Mutating a nanobody against a Halomonadaceae type III secretion protein

The target is a type III secretion protein from Halomonadaceae.

Target sequence: MNDNDDRDAADLLHLMGHLYLKSGQAQRGLALLLIANRMAPDHLGVLHALCRGFLTTGNGQRAINVIARLEASGQHDNTLLLLRSRAEWLNGEHASARQHFQTYLERRKREEGRLGPPSTDANQRGEPAA

Starting nanobody, numbered sequentially along the chain: QVQLVESGGGLVQPGGSLRLSCAASGITSNFYYSGWYRQAPGKQRELVARSYSSGAIIYADSVKGRFTISRDNDKSTVYLQMNSLKPEDTAVYYCNINQFGQNFESNTQSWGQGTQVTVSS

Predicted complex (target, then binder):
């Protein structure tokens, strides 16, 4: 029962942390999300929220750490390349940031070519927020 | 505590080759990146090569095609193979490692003390 209680607490802390981030209270949001991660270390929603919170507060070093954790957990979606590029730009790693962004664009073009892009709404319908 | 020891520097004629090694000890977490910088007398330290955990590798324009960075995970060693050396490659070469922090704390930087490379005509 402690694992279910930990997951339920992590879900609540995830929601509260997300709401604090959206309200501009980034330090409180990140503090709650870090607690949520300790209670449920494999919670993907918490990890993604941590990454975005670190990016929003300009902490590219901590964001890269979260991205590496997401990759180690088997996450390989194209959005992680975009997030890595943003984090690297914040860290002054401009050449690596450009390289990751170029890879992101290439994978997105292949995805669009395979699916046949919609005329004007592709960003609204199928692309994760950056 | 991470310690980095560079070796493999020395005196070499133009066109020659050297292989620098950086032995790391005290490594307990994954690297974000490892790499090499150099500093010539009277100049600012500059990036030579960097290898990221993502697989990305970045070289300074002045060394592309001549230098190759690599890593041996089993030995915790980072290498820089330097071919077709030129007098302008003369510098102290420093190994650098950036490690992920625990609990998503900020990463830490570690630097070696440097190894001299001299390319004399």

All structures and binding effects described here are computed, not measured.

The first design combines R50Y, S54L and A56Y in CDR2 and is predicted to impair binding greatly. In the starting nanobody, R50 forms a salt bridge with target E93, S54 hydrogen-bonds to target H100, and A56 rests against that same histidine. The variant has no reliable pose. Lost polar bonds and added bulk are both plausible causes, but the three mutations cannot be separated. The starting sequence remains the template for further mutation.

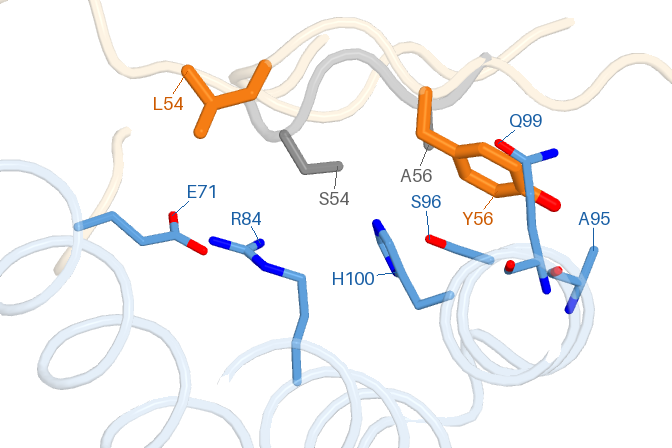
S54L and A56Y are overlaid on the template's pose near target R84 and H100, with old side chains gray, new ones orange and target residues blue. Each close-up shows one of several predicted models, with close polar atoms joined by dashes; the text follows the consensus of the predictions, so the two can differ.

Together, I58L in CDR2 and F100V and E105S in CDR3 are predicted to improve binding greatly. L58 keeps contact with target A95 and Q99 but leaves S96. F100 lay against target I64, N65 and A68, whereas the smaller V100 reaches only N65, and S105 gives up the backbone hydrogen bond that E105 made to N65. Nearby, nanobody F104 and N107 gain hydrogen bonds to N65, and the N103 backbone gains one to target R62. Smaller side chains may let CDR3 settle differently, though no single mutation can take the credit. This design becomes the template.

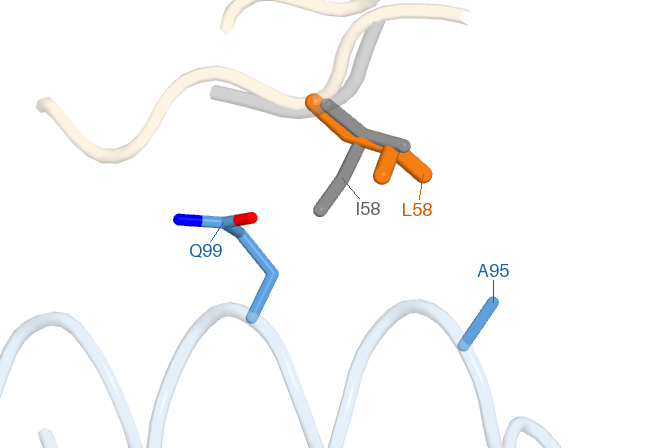
I58L is shown beside target A95 and Q99, with the old nanobody overlaid on the new pose.

A large impairment of binding is predicted for S53H, N103V and F104I in combination. In the template, S53 hydrogen-bonds to target E71 and R84, N103 bonds to target R62 through its backbone, and the F104 ring lies among target L34, N37, L50, N65, V66 and R69. Isoleucine may fill that broad site poorly, but the variant has no dependable pose and any of the three could be responsible. None is kept.

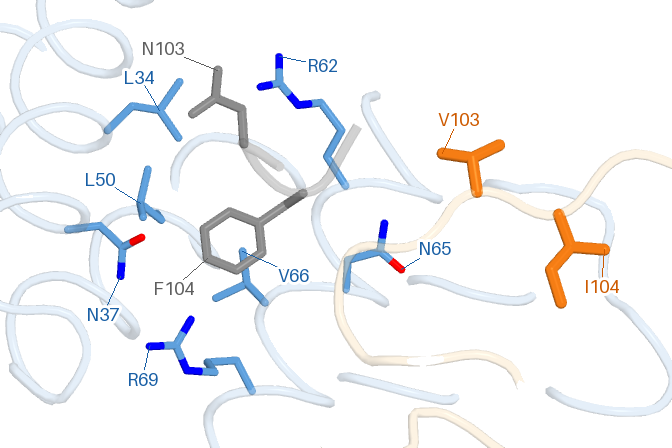
F104I and N103V are overlaid on the template's pose near target L34, R62, N65 and V66.

G55Q, in CDR2, is predicted to impair binding. The glycine only grazes target R107, and glutamine adds no more than faint contact with target L81 and T103. Meanwhile nanobody Y32, Y52 and S53 lose hydrogen bonds to target E88, S96 and R84, respectively. Glycine permits backbone angles that other residues resist, so replacing it may disturb the loop. G55 stays.

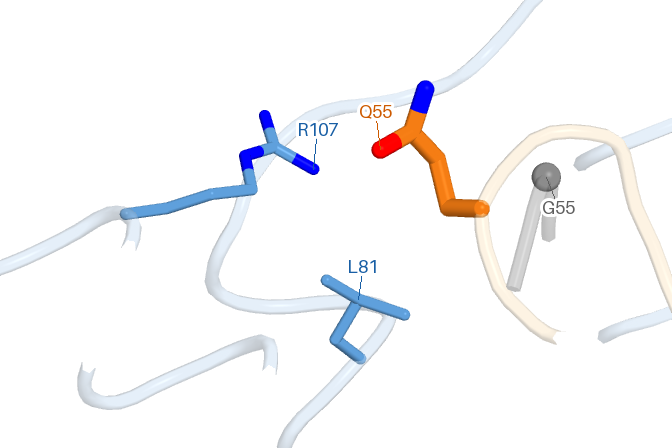
G55Q is shown with target L81 and R107.

The combination of S54G, L58Y and S105H is predicted to impair binding. Without its hydroxyl, position 54 loses the hydrogen bond to target H100, and it no longer lies against target R84. Y58 adds contact with target S96, and H105 makes a backbone bond to target N65, but the pose shifts and nanobody Y32 and Y52 lose their bonds to target E88 and S96. The new contacts apparently fail to repay these losses, and the template is unchanged.

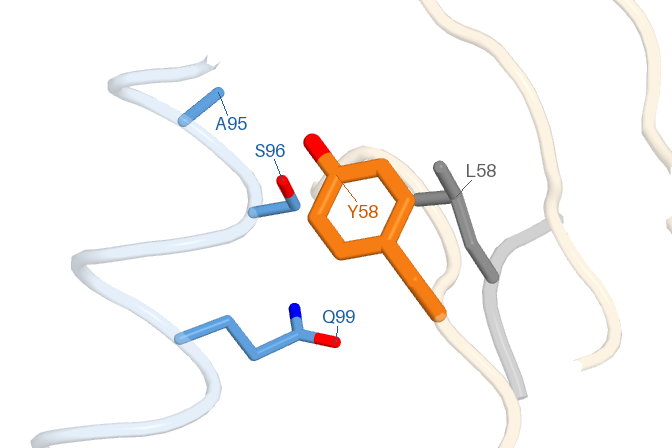
L58Y is shown with target A95, S96 and Q99.

On its own, N107Y in CDR3 is predicted to impair binding severely. Asparagine lies against target Q61 and hydrogen-bonds to target N65, while tyrosine keeps only the Q61 contact. A short amide seems better placed than a large ring to bond with these polar side chains, and N107 is retained.

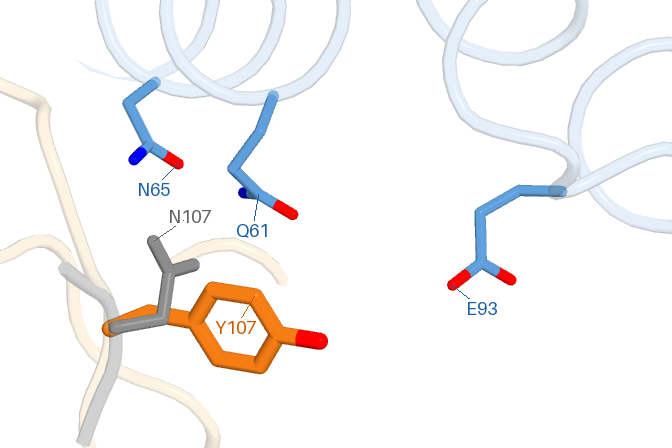
N107Y is shown with target Q61, N65 and E93.

For L58K, the prediction is a large impairment of binding. Leucine covers target A95 and Q99, but lysine merely brushes Q99, and nanobody Y52 loses its hydrogen bond to target S96. A flexible, charged side chain is probably a poor partner for the methyl group of A95. The template keeps L58.

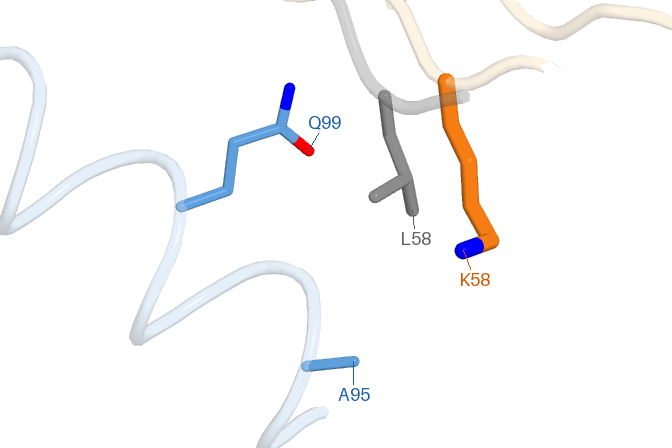
L58K is shown with target A95 and Q99.

G55Y is predicted to impair binding greatly. The ring finds a contact that glycine lacked, with target H76, yet nanobody Y52 loses its bond to target S96, and both S53 and S54 lose their hold on target R84. Glutamine here also broke the Y52 and S53 bonds, which suggests that glycine serves by letting its neighbors sit properly. It is retained again.

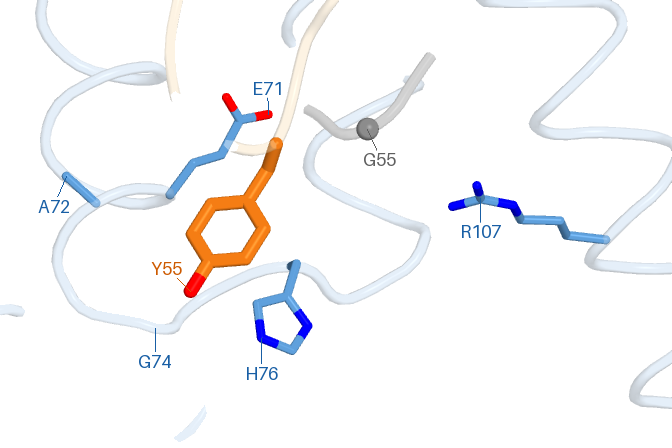
G55Y is shown with target E71, H76 and R107.

Y32W, in CDR1, is predicted to improve binding. Tyrosine lies against target I64 and E88 and hydrogen-bonds to E88. Tryptophan preserves that bond and the I64 contact while extending to target I67 and R84. The likely advantage is that an indole covers more nonpolar surface and still offers a hydrogen-bond donor. CDR3 also adjusts: V100 meets target A68 and G101 bonds to target N65, while N103 and F104 lose their backbone bonds. W32 joins the template.

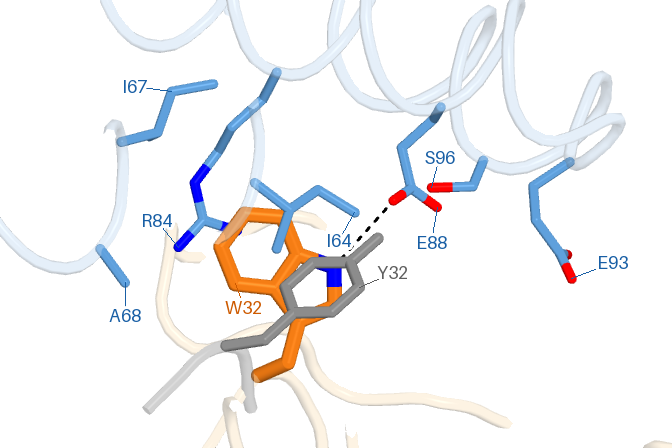
Y32W is shown with target I64, I67, R84 and E88.

With A56H, the model predicts greatly impaired binding. Alanine rests on target H100, and histidine touches both H100 and Q99. The contacts do not explain the result, although the site may be too tight for a ring. A56 stays.

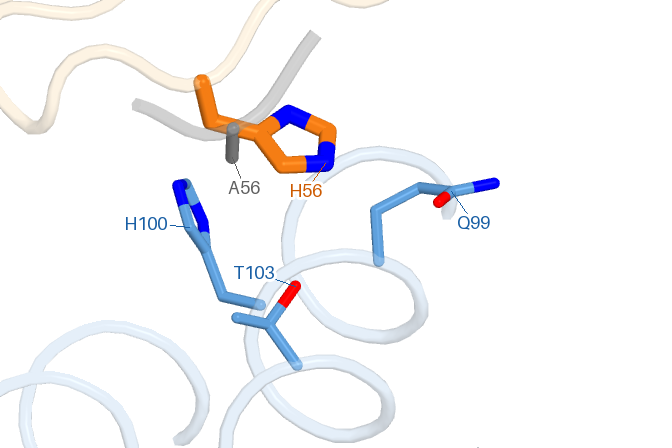
A56H is shown with target Q99, H100 and T103.

N107T is predicted to impair binding sharply. In the present template, N107 hydrogen-bonds to target Q61. Threonine hardly reaches Q61 or N65, and nanobody G101 loses its backbone bond to target N65. Since both tyrosine and threonine forfeit the hydrogen bond at position 107, the reach and geometry of the amide probably matter more than simply having a polar group. The mutation is dropped.

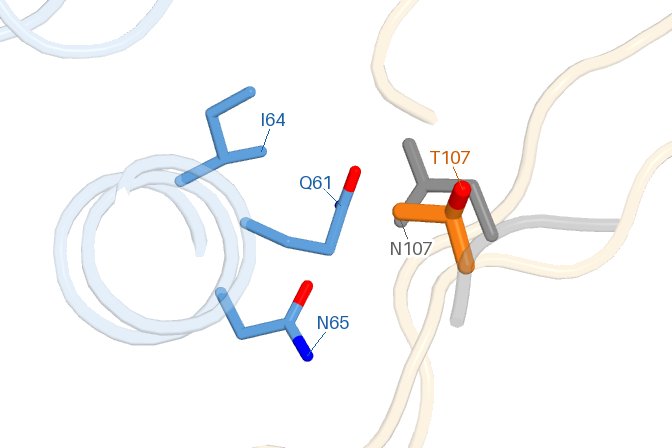
N107T is shown with target Q61, I64 and N65.

L58A is predicted to leave binding about the same. Contact at this position moves from target A95 to Q99. Nanobody R50 trades its salt bridge with target E93 for a hydrogen bond to target S96, and A56 moves from target H100 to T103. Leucine's bulk thus appears dispensable, hinting that lysine's earlier cost came from its charge or length. With no clear gain, L58 remains.

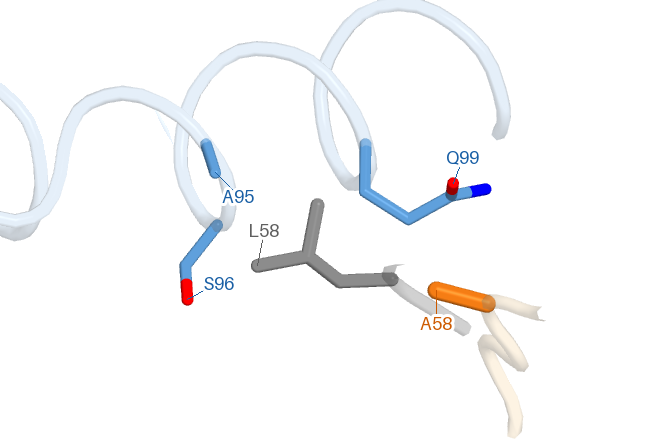
L58A is shown with target A95, S96 and Q99.

The next design makes W32Y, A56S and V100F, and is predicted to impair binding greatly. Y32 keeps only target I64 from the tryptophan's contacts, S56 has no stable partner in place of target H100, and F100 touches target A68 as valine did. The pose shifts, and nanobody F104 leaves target F54 and R62 for L47 and R69. The result agrees with the earlier preference for tryptophan, but the share of each mutation is unknown. All three are discarded.

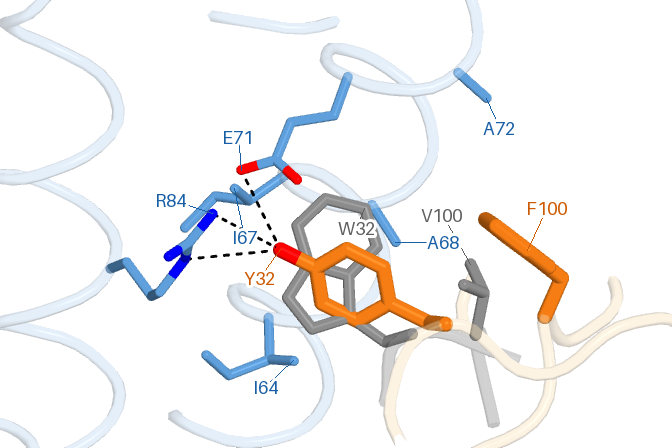
W32Y and V100F are shown near target I64, I67, A68 and R84, with the old nanobody overlaid on the new pose.

When S53E, L58I and N107R are combined, binding is predicted to be greatly impaired. Glutamate might seem a natural partner for target R84, but it makes only glancing contact where serine made a hydrogen bond. I58 touches target Q99 instead of A95. The new arginine keeps the bond to target Q61, lies against I64 and forms a salt bridge with E93, while nanobody R50 loses its own bridge to E93. The two arginines may compete, so that the new bridge adds little. The template stands.

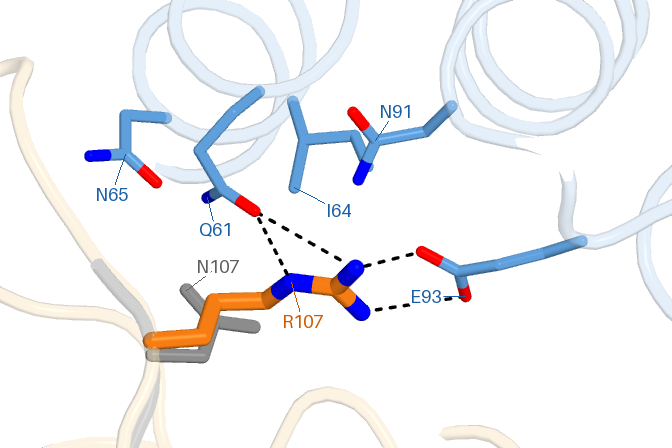
N107R is shown with target Q61, I64 and E93.

S106A, in CDR3, is predicted to make little difference to binding. Serine and alanine both just skim target Q61, so the hydroxyl appears to contribute little. The template keeps serine.

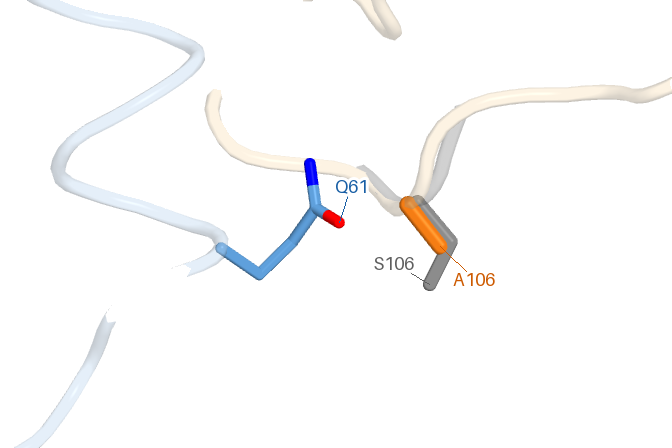
S106A is shown with target Q61.

Introducing Y52N, A56V and N107L is predicted to impair binding heavily. In the template, Y52 hydrogen-bonds to target S96 and lies against S96 and H100, A56 also touches H100, and N107 bonds to target Q61. No trustworthy pose emerges for the variant. Asparagine lacks tyrosine's reach and a leucine side chain cannot hydrogen-bond, so several losses may coincide. None of the mutations is carried forward.

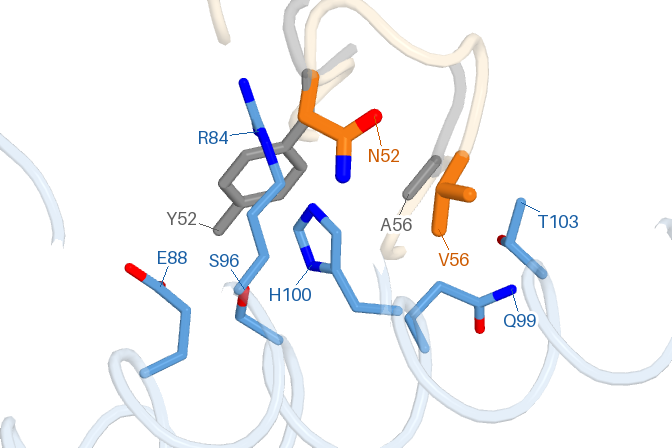
Y52N and A56V are overlaid on the template's pose near target S96, Q99 and H100.

S106D leaves predicted binding essentially unchanged. Aspartate, like serine, scarcely touches target Q61. Elsewhere, nanobody R50 and I57 gain hydrogen bonds to target S96 and Q99, and F104 loses contact with target V66. Tolerance of both alanine and aspartate suggests that position 106 lies at the margin of the interface. The template is again unchanged.

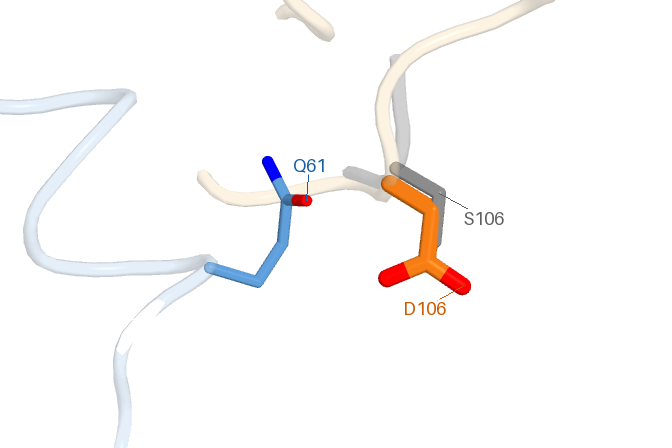
S106D is shown with target Q61.

The best design overall carries Y32W, I58L, F100V and E105S. It is predicted to bind far better than the starting nanobody, and its interface is modelled with confidence.

Final sequence: QVQLVESGGGLVQPGGSLRLSCAASGITSNFWYSGWYRQAPGKQRELVARSYSSGAILYADSVKGRFTISRDNDKSTVYLQMNSLKPEDTAVYYCNINQVGQNFSSNTQSWGQGTQVTVSS

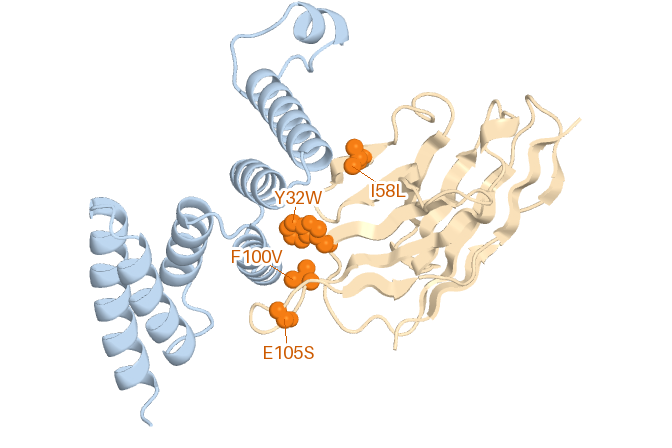
The final complex is shown with the target pale blue, the nanobody pale orange and side chains that differ from the start as orange spheres.

Against this largely helical site, the predictions favor tryptophan at nanobody position 32, covering target I64, I67 and R84 while bonding to E88. In CDR2 they favor glycine at 55, alanine at 56 against target H100, and leucine or alanine at 58. The modelled interface also rests on R50 pairing with target E93, Y52 bonding to S96, and small serines at 53 and 54 bonding to R84 and H100, although these four positions were changed only alongside others.

In CDR3, the predictions favor asparagine at 107, within hydrogen-bonding reach of target Q61 or N65. The best model places the F104 ring among target L34, F54, R62, N65 and V66, with the backbones of G101 and S105 bonding to N65. Valine at 100 and serine at 105 are supported only as a group with L58, while position 106 accepts serine, alanine or aspartate. The predictions argue against added bulk at 55 or 56, lysine at 58, and tyrosine or threonine at 107, and against pursuing a new contact at the expense of the hydrogen bonds around it.